Engineer: The target is the gammaproteobacterial UPF0250 protein KDI19_15805: MTTTPRIEFPCDYPVKVIAEAEEGLLHEVVSIAQRHDPTLVMTRVTERMSRNGAYNAITIQLWATGEGQLQRLFEELKECQAVRMVL

The starting binder is a nanobody, numbered sequentially along its chain: QVQLVESGGGLVQPGGSLRLSCAASGFTSDINQMAWFRQAPGKEREGVSWLNLKIGLTTYVDSVKDRFTISRHNANNTVYLQMNMLKPEDTAIYYCAAIAFDDDEDDLSIIEYWGQGTQVTVSS

Folding the sequences together gives this model.
Amino acid sequence: MTTTPRIEFPCDYPVKVIAEAEEGLLHEVVSIAQRHDPTLVMTRVTERMSRNGAYNAITIQLWATGEGQLQRLFEELKECQAVRMVL
Amino acid sequence: QVQLVESGGGLVQPGGSLRLSCAASGFTSDINQMAWFRQAPGKEREGVSWLNLKIGLTTYVDSVKDRFTISRHNANNTVYLQMNMLKPEDTAIYYCAAIAFDDDEDDLSIIEYWGQGTQVTVSS
């Protein structure tokens, strides 16, 4: 087995936020992401709900400019109480 | 059959170090993330550190930042947590977790795998 491949910056990176269904969560997640990517607009954001309505998956097509940017974004997103995982 | 087996726990003095290991086997799909969680007596289980397996990104909870390091062996399937400058408040059962996320157009699938835990005790 070789080492995990590294990503080259800058690039489009599809950040996935998996969270419990909660009113206002999409707005909160997008607001956080916009602080880290000022180019982010709503056409680059999609939301899918699980079949039973228990979870939302929010995908953000982020313009990723560096590892530190992604680290801070992921850490801030995990601070949201409803967020279960960030990929 | 997916299995996660933690090892490396034990008793250590404050200021000491331990390295936890998580051996993962039996995966039939891509795992997106490996993580360490811990649960102290009387407390809820909390996340400690996360490793994104696709891009190598590591993240940490503030209380362990700069003291703990999550890493992966080149041979794959083993994830480590190097714990330095240990404090009594780090005393907990430490759990390894693996997350598989399958974003099929017809179905959203999230599967979490958990180890059985390894005890870390920081005491003089």

Where does it sit?

Analyst: CDR2 lies against the target's helix at L70, Q71, F74 and K78. CDR3 covers target strand residues I18 and M85 and forms salt bridges with K16 and R51, while CDR1 meets target L87. All structures and outcomes here are computed, with nothing measured in a lab.

Engineer: How does I to V at position 55, with L to R at position 57, look for binding?

Analyst: Very poor; predicted binding deteriorates sharply. Binder I55 rests on target I7 and Y13, and L57 on E67, L70, Q71 and F74. The variant has no reliable pose, but arginine may be ill suited to that largely nonpolar patch.

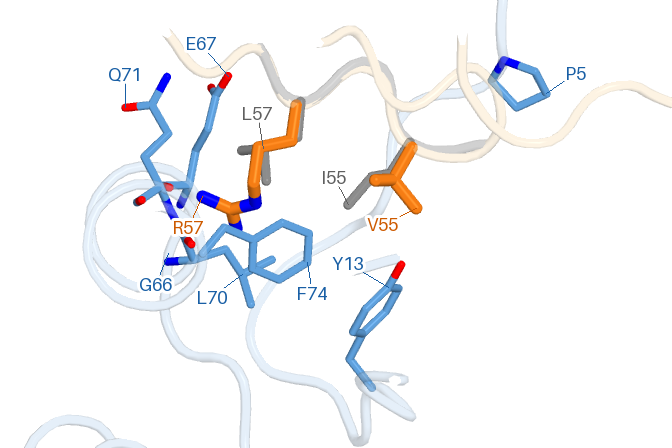
Substitutions at 55 (I to V) and 57 (L to R) are overlaid on the earlier pose, old side chains gray, new ones orange, and target residues including Y13, L70 and F74 blue. Here and below, any dashes link polar atoms that lie close in one sampled model; some don't hold up in repeat predictions, and the text doesn't count them.

Engineer: Does I to M at position 55, with T to V at position 58, improve or worsen binding?

Analyst: Neither; the prediction is neutral. Methionine keeps target Y13 and trades I7 for P14, while position 58 loses its backbone hydrogen bond to target Q71. New hydrogen bonds to the target's N-terminus may compensate. The starting sequence remains the working design.

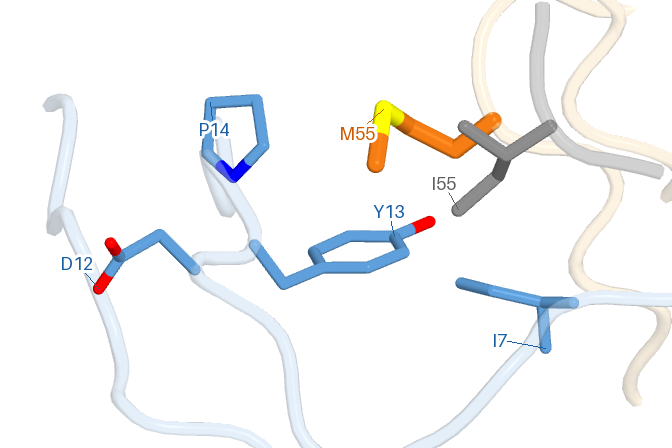
I to M at position 55, with the old binder overlaid on the new pose, near target I7, Y13 and P14.

Engineer: What would you anticipate from Q to E at position 33?

Analyst: A predicted improvement, and it is carried forward. The CDR1 glutamine lies against target L87, whereas glutamate forms a salt bridge with target K78. Adding a complementary charge at nearly the same size probably explains the gain.

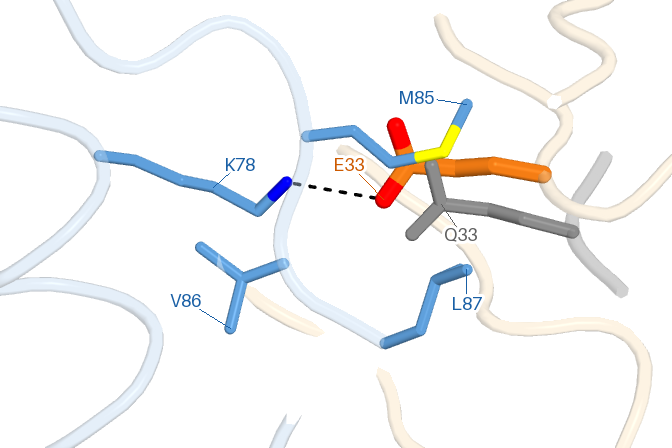
Q to E at position 33, with target K78 and L87.

Engineer: Would N to V at position 52, with E to Y at position 112, bind less well than the working design?

Analyst: No, it is predicted to bind better, and both are kept. Asparagine only grazes target F74, while valine packs against the ring. Tyrosine gives up a salt bridge to target R84. Nonpolar packing may outweigh that loss, though neither substitution is isolated.

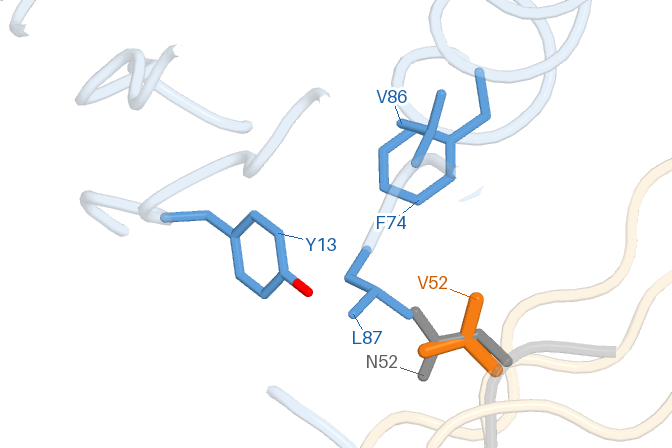
N to V at position 52, with target Y13, F74 and L87.

Engineer: How does L to I at position 57, with I to V at position 110, look?

Analyst: Poor; modelled binding deteriorates. Position 57 trades target Q71 for E67, and the smaller V110 leaves target I18, R84 and M85 for Y55. Reduced coverage of the strands may be the cost.

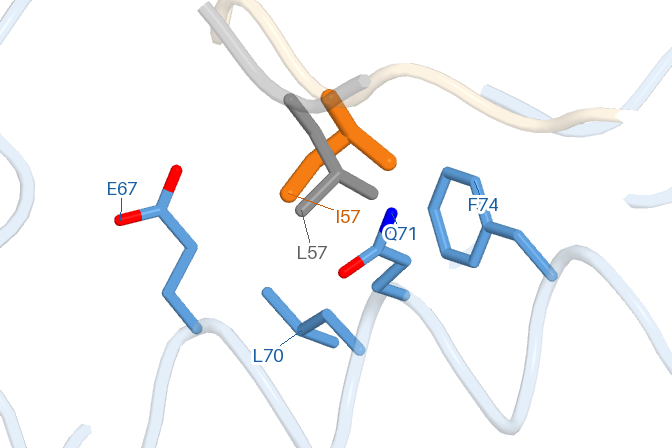
L to I at position 57, with target E67, L70, Q71 and F74.

Engineer: Does D to G at position 104, with I to R at position 110, help or hurt?

Analyst: It greatly worsens predicted binding, leaving no dependable pose. In the working design, D104's backbone bonds to target R48, and I110 touches target I18, R84 and M85. Arginine could clash with R84's charge, and glycine could loosen the loop.

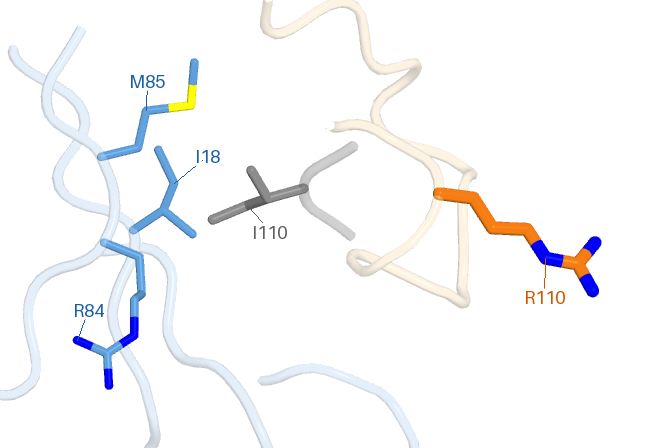
I to R at position 110, overlaid on the earlier pose, with target I18, R84 and M85.

Engineer: What do you expect from T to A at position 58, with D to E at position 103?

Analyst: Better predicted binding, so both join the working design. Alanine preserves the bond to target Q71, which uses the binder's backbone. D103 pairs with target R48 alone, while the longer glutamate also reaches K16. That reach may help, though alanine could contribute too.

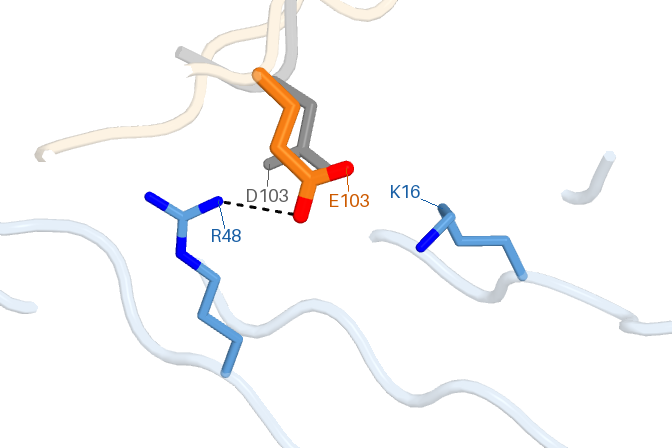
D to E at position 103, with target K16 and R48.

Engineer: Would F to K at position 101, with D to S at position 107, bind less well?

Analyst: No, about as well in the prediction, and neither is adopted. Lysine retains target I18 but loses K16 and M85, and serine drops hydrogen bonds to target R48 and R51. Binder E103 also loses both salt bridges, so they seem dispensable here, perhaps offset by a new backbone bond from binder D106 to target R51.

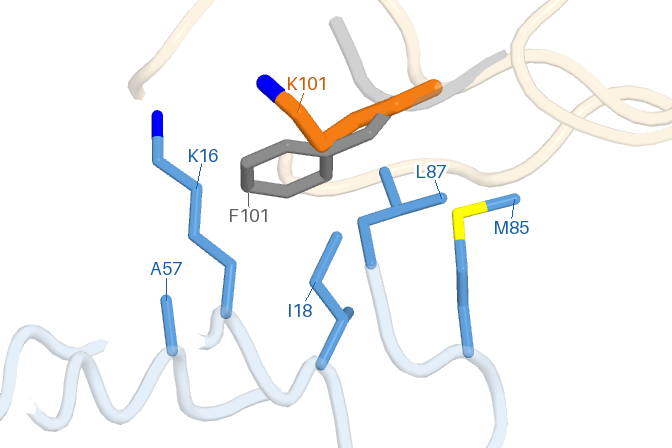
F to K at position 101, with target K16, I18 and M85.

Engineer: How does I to Y at position 55, with D to G at position 106, look?

Analyst: Poor; computed binding falls. Tyrosine touches target I7 as well as Y13, and glycine gains a backbone bond to target R48. However, binder V52 loses target F74 and binder N32 loses target M85, so the bulky ring may displace useful packing.

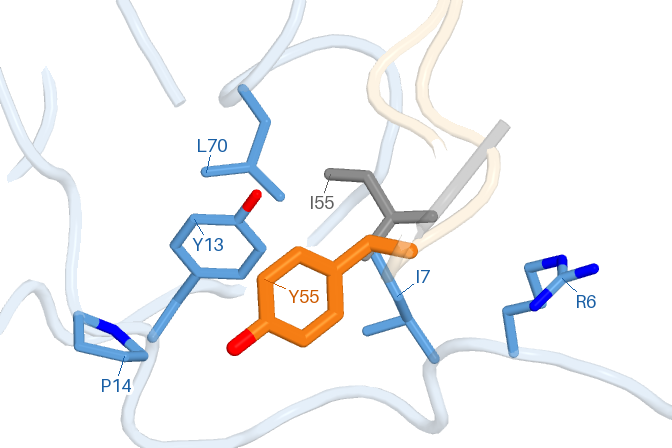
I to Y at binder position 55, with target I7, Y13 and P14.

Engineer: Does A to V at position 100, with Y to I at position 112, improve or worsen binding?

Analyst: It is predicted to worsen it. Position 100 loses a faint touch on target M85, and 112 still only brushes R84. The effect may be indirect, since binder N32 and I110 lose target M85 and R84, respectively.

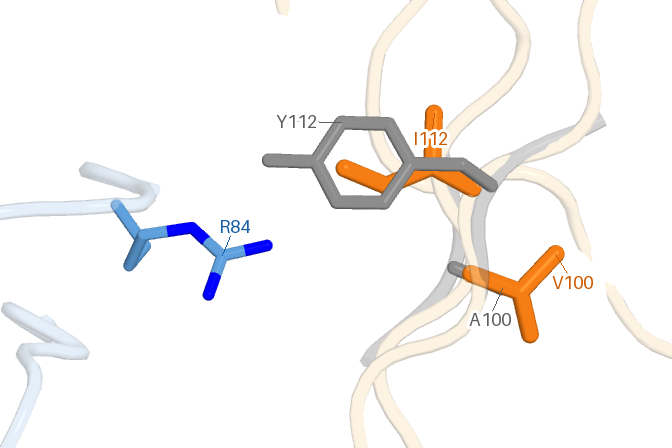
A to V at position 100 and Y to I at position 112, with target R84.

Engineer: What would you anticipate from T to Q at position 59, with D to L at position 107?

Analyst: A steep predicted decline. Glutamine loses threonine's packing on target Q71 and E75. Leucine exchanges hydrogen bonds to target R48 and R51 for contact with target N52. Binder E33's bridge to K78 also breaks. Since the serine variant tolerates losing those hydrogen bonds, disruption along the helix is a plausible cause.

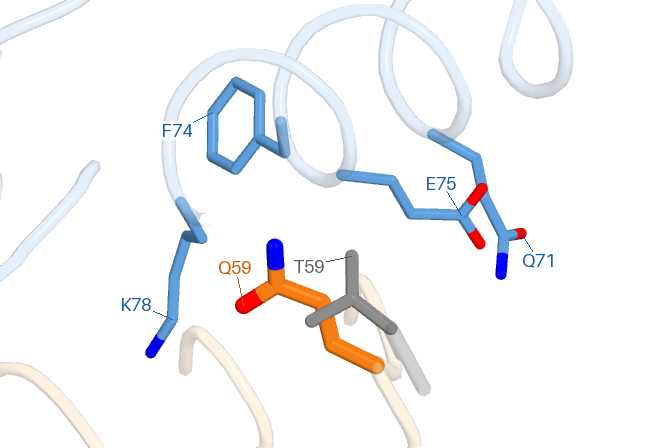
T to Q at position 59, with target Q71, E75 and K78.

Engineer: Would D to Y at position 106, with I to L at position 110, bind less well?

Analyst: No, it is expected to bind about as well, and the working design stands. Position 106 remains peripheral. Leucine keeps target I18, Y55 and R84 and adds M85, suggesting that a similarly sized aliphatic side chain fits.

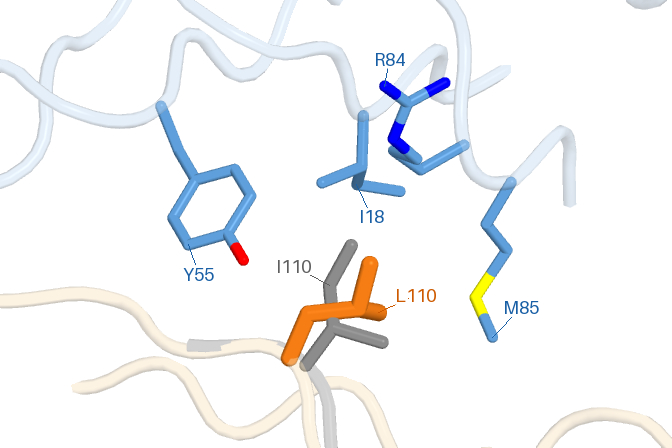
I to L at position 110, with target I18, Y55, R84 and M85.

Engineer: How does I to F at position 110 look?

Analyst: Poor; predicted binding weakens. Phenylalanine reaches the same target residues as leucine, but binder N32 loses target M85, F101 loses K16, and E103 loses its bridge to R48. The larger ring probably disturbs its neighbours.

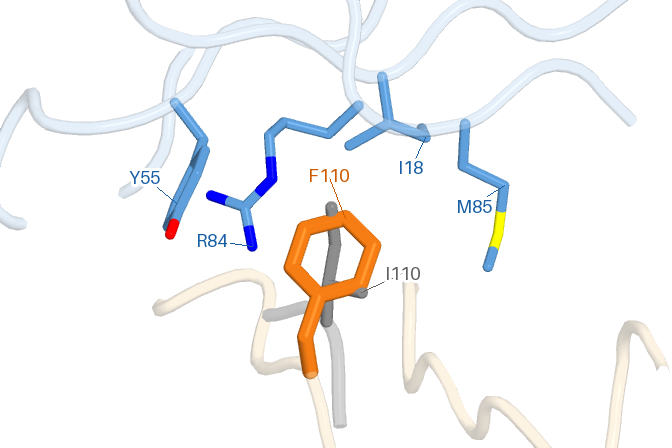
I to F at position 110, with target I18, Y55, R84 and M85.

Engineer: Does G to Y at position 56 improve or worsen binding?

Analyst: Neither, by prediction, so it is not kept. Glycine skims target E67, while tyrosine rests on target T4. Lost packing elsewhere, including binder L57 on E67, may cancel that gain.

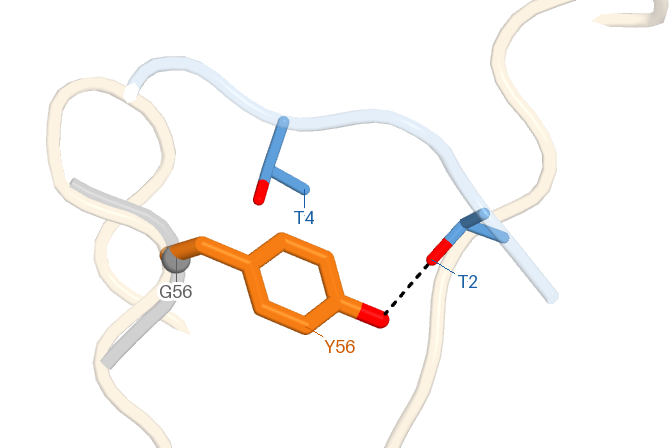
G to Y at position 56, with target T2 and T4.

Engineer: What do you expect from W to E at position 50, with T to Y at position 59?

Analyst: A large decline in modelled binding. Glutamate replaces tryptophan's packing on target K78 with a salt bridge, but binder E33 loses its own, so packing seems sacrificed for no extra pairing. Tyrosine trades target Q71 for K78, and binder Y60 loses its backbone bond to E75. Either substitution could be responsible.

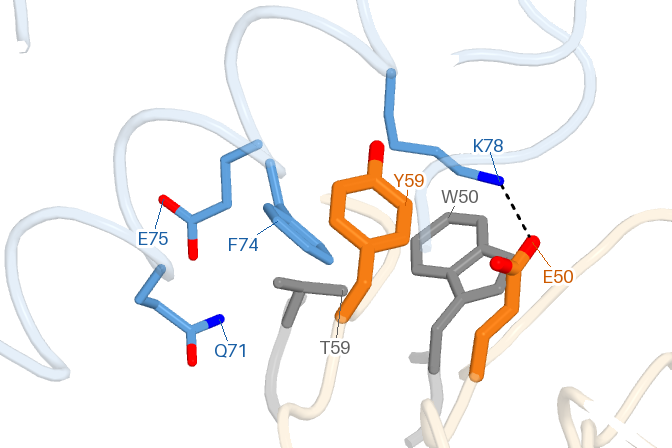
W to E at position 50 and T to Y at position 59, with target Q71, E75 and K78.

Engineer: Would V to E at position 52 bind less well than the working design?

Analyst: Yes, far less well in the prediction. Glutamate keeps target L87 but loses F74, and binder T59 loses target Q71. Placing an unpaired charge against nonpolar residues is probably costly.

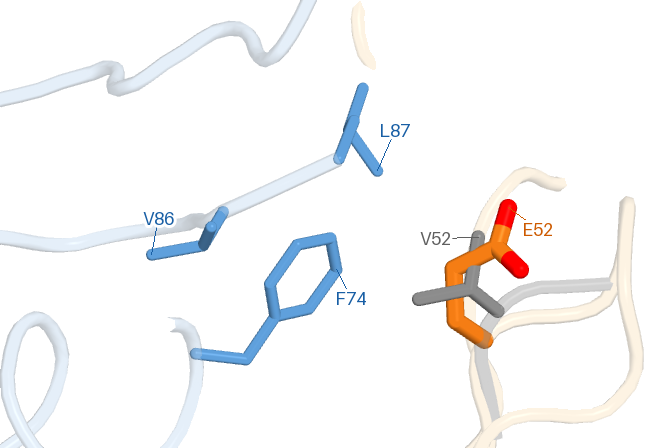
V to E at position 52, with target F74, V86 and L87.

Engineer: Which design comes out best?

Analyst: The one carrying E33, V52, A58, E103 and Y112. It has a confidently modelled interface and is predicted to bind far better than the start: QVQLVESGGGLVQPGGSLRLSCAASGFTSDINEMAWFRQAPGKEREGVSWLVLKIGLATYVDSVKDRFTISRHNANNTVYLQMNMLKPEDTAIYYCAAIAFDEDEDDLSIIYYWGQGTQVTVSS

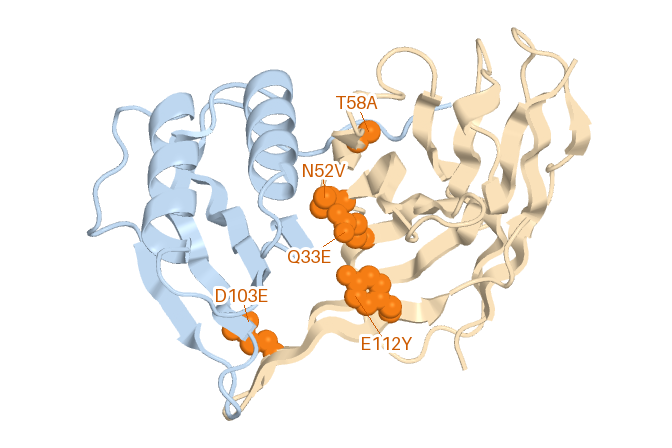
The whole final complex, with the target pale blue, the binder pale orange and substituted side chains as orange spheres.

Engineer: What does this target want from a binder?

Analyst: Along the helix, the predictions favor nonpolar V52 and L57 against target F74, acidic E33 and aromatic W50 at target K78, and compact T59 beside target Q71 and E75. Of these, only positions 33 and 52 have evidence from single substitutions.

On the strands, they favor isoleucine or leucine at binder position 110. An acidic CDR3 complements target K16, R48 and R51, though its individual bonds appear replaceable. The predictions argue against glutamate at 52 and phenylalanine at 110 and, less certainly, against arginine at 57 or 110, larger residues at 59, and new contacts that displace existing packing.